# Binder side chains at the surface of the beta sliding clamp

The beta sliding clamp offers a binder a chemically mixed site, with nonpolar side chains and exposed backbone lying among charged residues. The problem is to cover the greasy parts without depriving polar groups of partners. Every structure and binding outcome described here was computed rather than measured.

Target sequence: MKLTIERAALLKALGHVQSVVERRNTIPILSNILLSAEGDRLSFSATDLDMEIIDEGFAQIDVPGQITAPAHTLYEIVRKLPDGADVSLSFSGDDPRLVIQAGRSRFNLPVLPAGDFPVMSSDGLSSRIAVDTNELIRLIDKTRFAISTEETRYYLNGLYVHTVNEGGETKLRAVATDGHRLALAEMPAPEGAVGIPGVIVPRKTIAEARRLMESAGETVDLQVSPQKVRFEFGAAALTSKVIDGAFPDYMRVIPRDNAKILTLDNDLFAKAVDRVATISAEKSRSVKLAVEPGRITLTVRNMEAGQAVEEVEVDYDGEPFEIGFNARYLLDVCGQIAGPQAEFRFADPASPTLVVDPVDPGVKYVLMPLRV

Starting 64-residue minibinder: REEVTDEEVEDLRERVEWIREVLEEGDNNGSLTDDQRSYHTFFLELAEDELEDVLEERRRRRRR

Folding the sequences together gives this model.
Amino acid sequence: MKLTIERAALLKALGHVQSVVERRNTIPILSNILLSAEGDRLSFSATDLDMEIIDEGFAQIDVPGQITAPAHTLYEIVRKLPDGADVSLSFSGDDPRLVIQAGRSRFNLPVLPAGDFPVMSSDGLSSRIAVDTNELIRLIDKTRFAISTEETRYYLNGLYVHTVNEGGETKLRAVATDGHRLALAEMPAPEGAVGIPGVIVPRKTIAEARRLMESAGETVDLQVSPQKVRFEFGAAALTSKVIDGAFPDYMRVIPRDNAKILTLDNDLFAKAVDRVATISAEKSRSVKLAVEPGRITLTVRNMEAGQAVEEVEVDYDGEPFEIGFNARYLLDVCGQIAGPQAEFRFADPASPTLVVDPVDPGVKYVLMPLRV
Amino acid sequence: REEVTDEEVEDLRERVEWIREVLEEGDNNGSLTDDQRSYHTFFLELAEDELEDVLEERRRRRRR
Repeated sequence: MKLTIERAALLKALGHVQSVVERRNTIPILSNILLSAEGDRLSFSATDLDMEIIDEGFAQIDVPGQITAPAHTLYEIVRKLPDGADVSLSFSGDDPRLVIQAGRSRFNLPVLPAGDFPVMSSDGLSSRIAVDTNELIRLIDKTRFAISTEETRYYLNGLYVHTVNEGGETKLRAVATDGHRLALAEMPAPEGAVGIPGVIVPRKTIAEARRLMESAGETVDLQVSPQKVRFEFGAAALTSKVIDGAFPDYMRVIPRDNAKILTLDNDLFAKAVDRVATISAEKSRSVKLAVEPGRITLTVRNMEAGQAVEEVEVDYDGEPFEIGFNARYLLDVCGQIAGPQAEFRFADPASPTLVVDPVDPGVKYVLMPLRV
Repeated sequence: REEVTDEEVEDLRERVEWIREVLEEGDNNGSLTDDQRSYHTFFLELAEDELEDVLEERRRRRRR
């Protein structure tokens, strides 16, 4: 294998694929990137056995071939090379090392055989569905905070992606919950999305896909099967196993008849919650809301650290009541409101609260209250 | 991973008990709609599963 590639192209592709490689691997080849030189392209592949990221770049290929090299070390070397450098990569059977040369700099890395590198099949995936990149980013950004990090309930450790038909309109919807809160975002279903299986996309996959979307064009191609999901970001692609399990019947928990409607300035409210929560012990984190016409009073009590109280003006004209929430969960939802105002819909102090964004009707948030 | 604290376990127990009380009181006085019963049942099941998992993890650590 012998080739020359521009540093910028090499760095971009390595940056895309090396992030899937775990810092520690019991199987040594999983620490490596597969490099494949053929035609006028250098191809890159990395995997953790559950997910695969591939990319490619234009290169002058003098001798075709394949080898695997240490992912993080190769990436760091290329990152430190001068801007505009041409990078020579070579490997010969006489010395089992990848030689990297740019100007006066020369490096040798240990290699492992390409034949030992795991391959992830894309068999059984659907036709390609072109999804608007900004809409897909929105679906992820509005919901990913609610993905559970508790490992024993695997069916909650991802983003549930499926289509729904409501009022004769088909939507592509993303849902996450950890059992304390729920986040939902949707978009008009792209052409060809009807009939895809609902799948739970793992949290790590969502993080990597979201990062790769920053380099994508106007659309991302999506393919779905009951076992796998694939995202194509131009030359870069991500293929992942989905979580094997049933996502909870979340539609049952979205309140439809909450009659106590409160509208507030989202930024002012979030800052007030953050201030009063300063005295919360890590243990408690609860905030009591005393809601009355035109006003809420936020109260946090900590037996050891004291009490915080702050009043916030709101648009509310119903009966007074008190309700408690986790301060972190309030702040997480407020961080996702795009408009200047948030709308809270309450039923009673023990029932789920619905939070909506008046400028983005395609998002819904459900918060379970705390006993106060 | 950090250990689950006694306070965190107690908070989960109180959450489970509170949802049970809401469902029981609603059944006794007929104050819950079918939708309200449905979403309280949903959250109860998730809270009970979470509590069970946390208690099993604590048992495993204490037996080591």

In the starting model, the binder's first helix laid W18 against target P369, L370 and R371. Its second helix placed Y39, F42 and F43 around target V253, then ran on toward T152 and R153. Each trial was compared with the parent sequence, the best design up to that point.

## 1. E7L/Q36M

In silico, the E7L/Q36M variant's affinity was on par with the parent's. Binder E7 had formed a salt bridge with target K283, whereas leucine found no lasting partner. M36, like the glutamine before it, only grazed the target. The salt bridge appeared dispensable, and neither swap was kept.

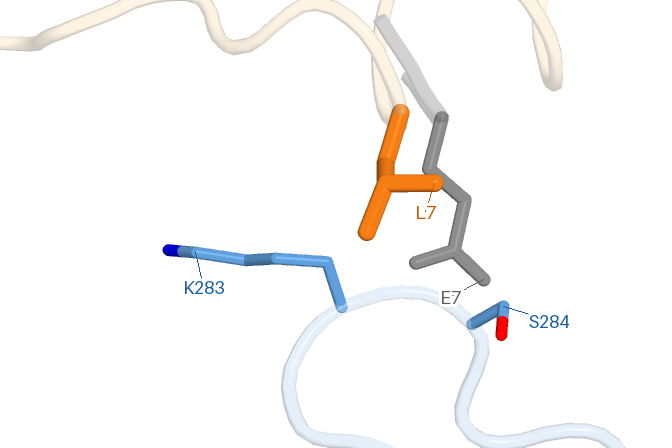
E7L near target K283 and S284, with the old side chain gray, the new one orange and target residues blue. Each close-up shows one of several predicted models, with close polar atoms joined by dashes; only those that persist from model to model count as bonds in the text.

## 2. D11E/D49E

The predicted effect of D11E/D49E was stronger binding. On the second helix, D49 had only brushed target Y155, while glutamate, one methylene longer, hydrogen-bonded to it. E11 made no steady contact, though binder E8 gained a salt bridge with target K283. The extra reach at 49 was a plausible cause, but neither swap was tested alone. Both were carried forward.

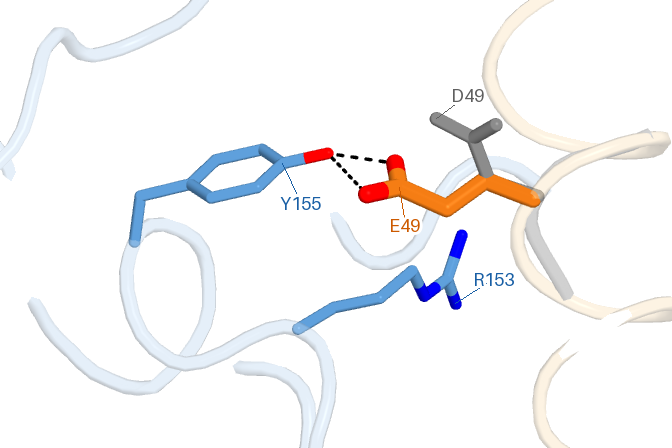
D49E with target R153 and Y155.

## 3. Y39V/F42T

Y39V/F42T amounted to a predicted downgrade to binding. V39 still touched target V253 and P352 but lost the tyrosine's contact with S351. Binder F42 had covered target P248, D249, Y250 and V253, whereas threonine reached only R252 and V253. Removing both rings probably left too much surface uncovered, despite a new backbone hydrogen bond from V39 to target R252. The parent stayed.

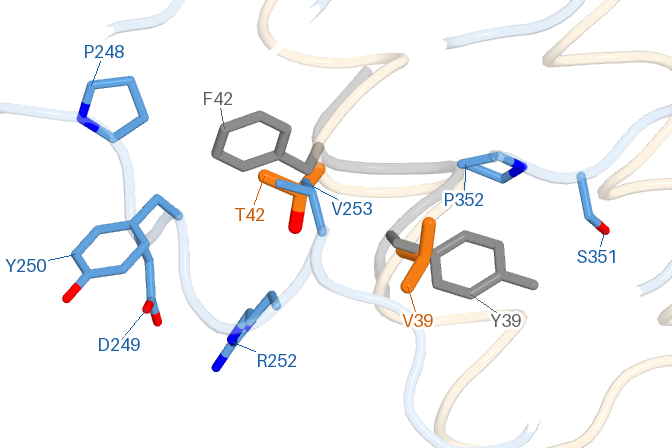
Y39V/F42T with target P248, D249, Y250, R252, V253, S351 and P352.

## 4. F42Q/F43Y

Judged against the parent sequence, F42Q/F43Y conferred greatly diminished predicted binding. Binder F43 had nestled against target G179, V253, P352 and M368, next to the patch under F42. The variant could not be placed reliably, so its contacts were unknown. An amide and a hydroxyl may have been costly to bury on this largely nonpolar surface, though the blame could not be divided. Both swaps were dropped.

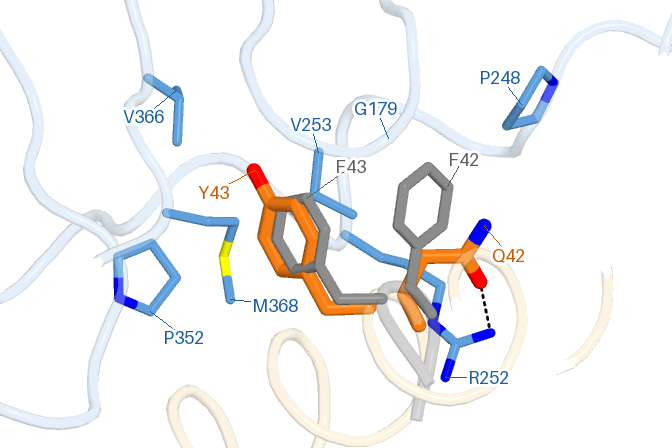
F42Q/F43Y with target G179, P248, R252, V253, P352, V366 and M368.

## 5. D35P/L46Y

Set against the parent sequence, D35P/L46Y was indistinguishable in modelled binding. Proline removed an acid from beside target D257 and made no stable contact itself. Y46 kept the leucine's backbone hydrogen bond to target R153 and exchanged G179 for Y155, L156 and P248. Binder F42 meanwhile slipped off D249 and Y250, perhaps offsetting any gain. The pair was not retained.

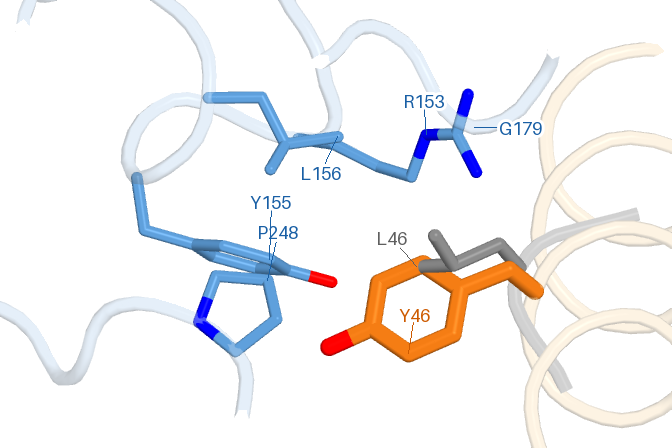
L46Y with target R153, Y155, L156, G179 and P248.

## 6. F42W

In silico, the F42W variant's affinity improved over the parent's. Tryptophan kept the phenylalanine's contacts with target P248 and V253, added T177 and R252, and hydrogen-bonded to the backbone of D249. An indole combines a broad nonpolar face with an NH donor, which likely suited a hydrophobic patch edged by exposed backbone. Glutamine and threonine, tried here in weaker pairs, could donate hydrogen bonds but lacked that face. This swap earned the credit alone and joined the parent sequence.

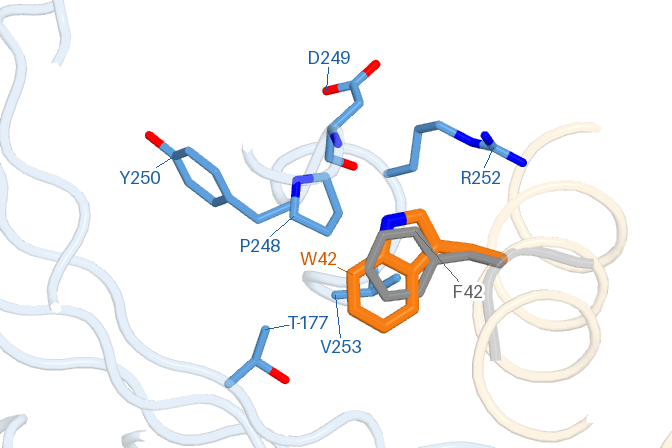
F42W with target T177, P248, D249, Y250, R252 and V253.

## 7. Q36L/Y39Q

Binding was predicted to become stronger with Q36L/Y39Q. L36 only skimmed target A347, D348 and S351. Q39 kept the tyrosine's packing on V253 and P352 but left S351. Elsewhere, binder I19 met target M368, and binder H40 moved its hydrogen bond from S351 to the backbone of A350. A small resettling of the helices might explain the gain, which the swapped residues' own contacts did not. Both swaps were kept, showing that position 39 could do without a ring.

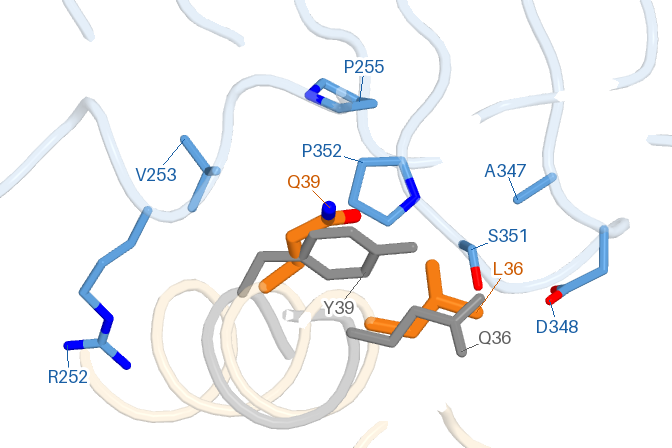
Q36L/Y39Q with target R252, V253, P255, A347, D348, S351 and P352.

## 8. W18F/E21D

W18F/E21D was best read as neutral for predicted binding. On the first helix, the smaller ring lost target P369 but still lay against A350, L370 and R371. Aspartate at 21 preserved the salt bridge to R371. Both swaps conserved the essential chemistry, and neither was adopted.

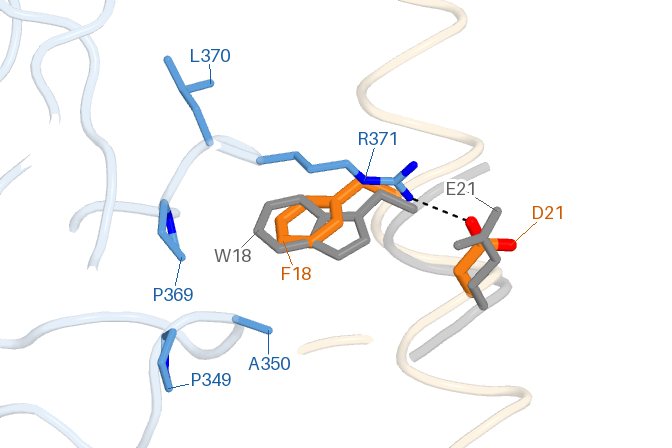
W18F/E21D with target P349, A350, P369, L370 and R371.

## 9. E7Q

Relative to the parent sequence, E7Q conferred no change in computed binding. Glutamine rested against target K283 just as glutamate had. With no salt bridge from E7 in this parent, removing the charge apparently cost little. E7 remained.

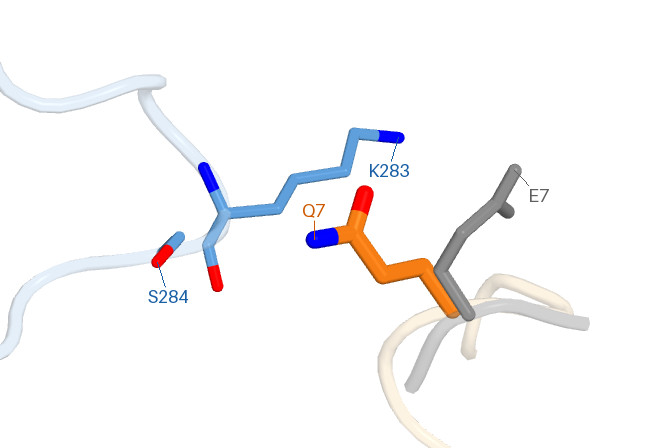
E7Q with target K283 and S284.

## 10. W18F/D53N

The W18F/D53N variant's predicted binding could not be told apart from the parent's. F18 again gave up target P369. N53 kept the aspartate's hydrogen bond and packing with target T152 while removing a negative charge near E150. That relief brought no net benefit, and the parent was unchanged.

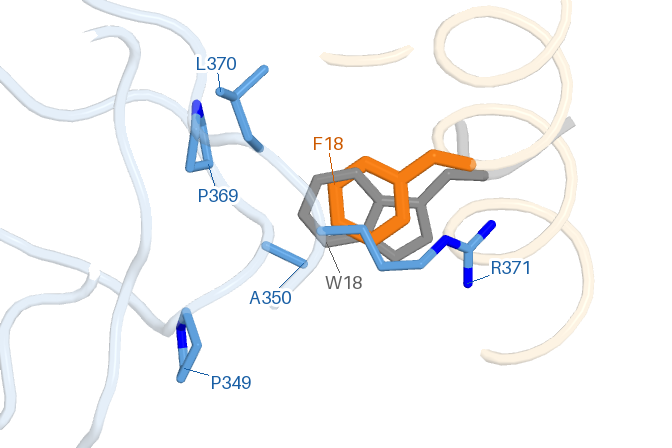
W18F with target P349, A350, P369, L370 and R371.

## 11. W18F

In silico, W18F alone left affinity level with the parent's. Phenylalanine held target A350 and R371, this time losing both P369 and L370. The second ring of the indole therefore seemed to add little at position 18, in contrast to position 42. W18 stayed.

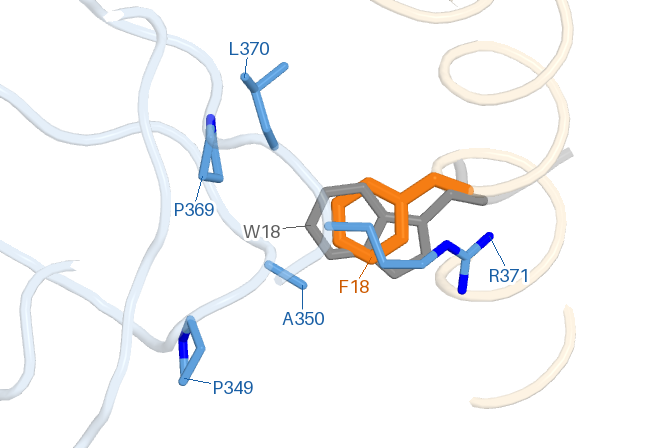
W18F on its own, with target P349, A350, P369, L370 and R371.

## 12. R1H/E21D

R1H/E21D was predicted to make binding neither stronger nor weaker. Position 1, in the binder's terminal loop, had no persistent contact as either arginine or histidine. D21 again paired with target R371, whose long, flexible side chain could presumably meet either acid. Neither swap was taken up.

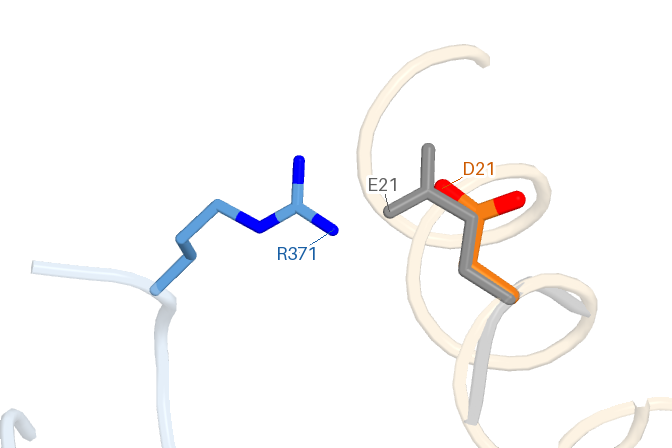
E21D with target R371.

## 13. E50A/D53N

E50A/D53N counted as a neutral change to modelled binding. Alanine still touched target R153 but lost the glutamate's salt bridge to it and hydrogen bond to H180. N53 stayed against target T152 without hydrogen-bonding, and no longer set an acid near E150. The lost bonds may have been worth little in competition with water, or reduced repulsion may have compensated. The parent stood.

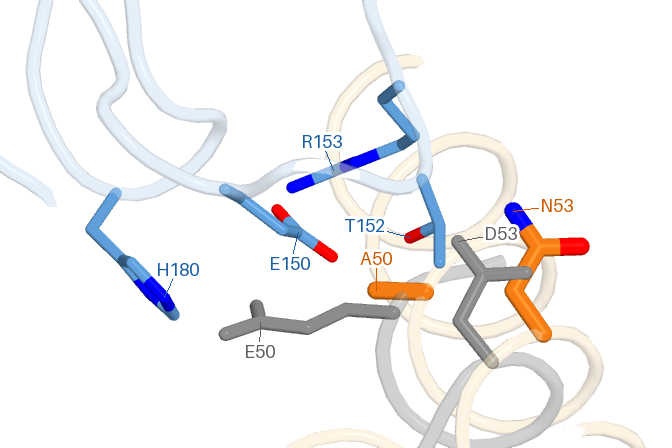
E50A/D53N with target E150, T152, R153 and H180.

## 14. S38I

Judged against the parent, S38I conferred no change in predicted binding. Serine had hydrogen-bonded to target R252, whereas isoleucine simply leaned on it. Binder W42 and E45 also lost their contacts with that arginine. New nonpolar packing may have balanced these losses, and the serine stayed.

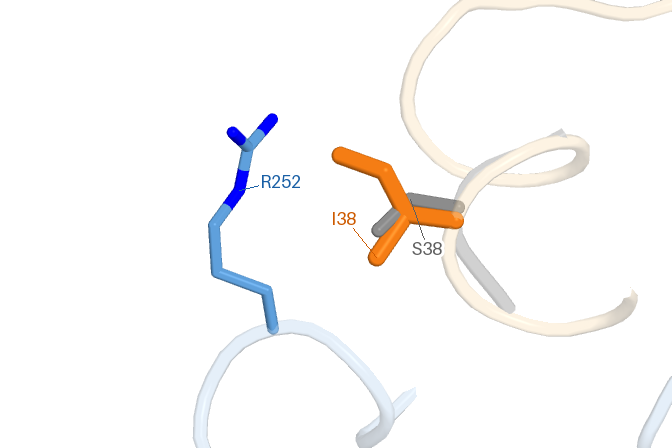
S38I with target R252.

## 15. D35N/E49K

Compared with the parent sequence, D35N/E49K showed equivalent computed binding. N35 replaced a like-charge encounter with target D257 by hydrogen bonds to R256 and D257. K49 kept the packing on target R153 but lost the hydrogen bond to Y155. The swaps may have cancelled, or that bond mattered less than trial 2 suggested. Neither was carried forward.

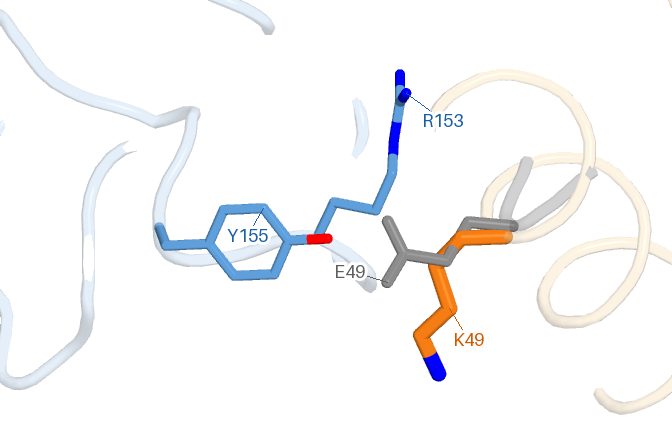
E49K with target R153 and Y155.

## 16. E11L

In silico, the E11L variant's affinity matched the parent's. Glutamate had come to lie against target K283, and leucine touched both K283 and S284, while binder E45 lost its salt bridge to target R252. As at position 7, a hydrophobic residue beside this polar loop offered no evident advantage, and it was not kept.

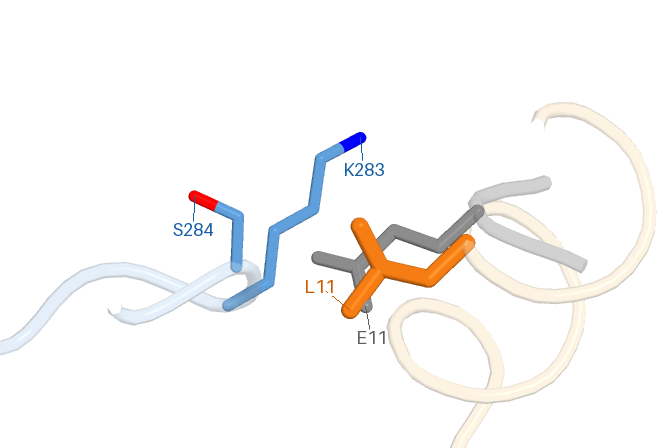
E11L with target K283 and S284.

## What the target wants from a binder

The best design came from trial 7 and carried D11E/Q36L/Y39Q/F42W/D49E. It was predicted to bind far better than the start, with a confidently modelled interface.

Final sequence: REEVTDEEVEELRERVEWIREVLEEGDNNGSLTDDLRSQHTWFLELAEEELEDVLEERRRRRRR

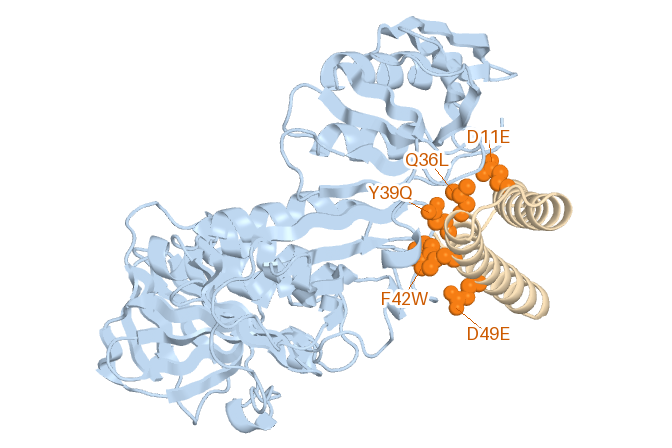
The final complex, with the target pale blue, the binder pale orange and side chains that differ from the start as orange spheres.

The predictions favored an aromatic core on the binder's second helix. Position 42 did best with tryptophan, covering target T177, P248, Y250 and V253 and hydrogen-bonding to the backbone of D249. F43 sat against target V253, P352, V366 and M368 and seemed worth preserving, although it was never changed alone. Beside this core, the models favored L36 with Q39, and E49 with E11, each supported only as a pair.

On the first helix, either tryptophan or phenylalanine served at 18, and either acid at 21 reached target R371. The edges were tolerant, and changing charge or adding hydrophobic bulk at binder positions 7, 11, 35, 38, 46, 50 and 53 brought no predicted gain in the combinations tried. The changes to avoid, by these models, were shrinking 39 and 42 together and, above all, making 42 and 43 more polar together.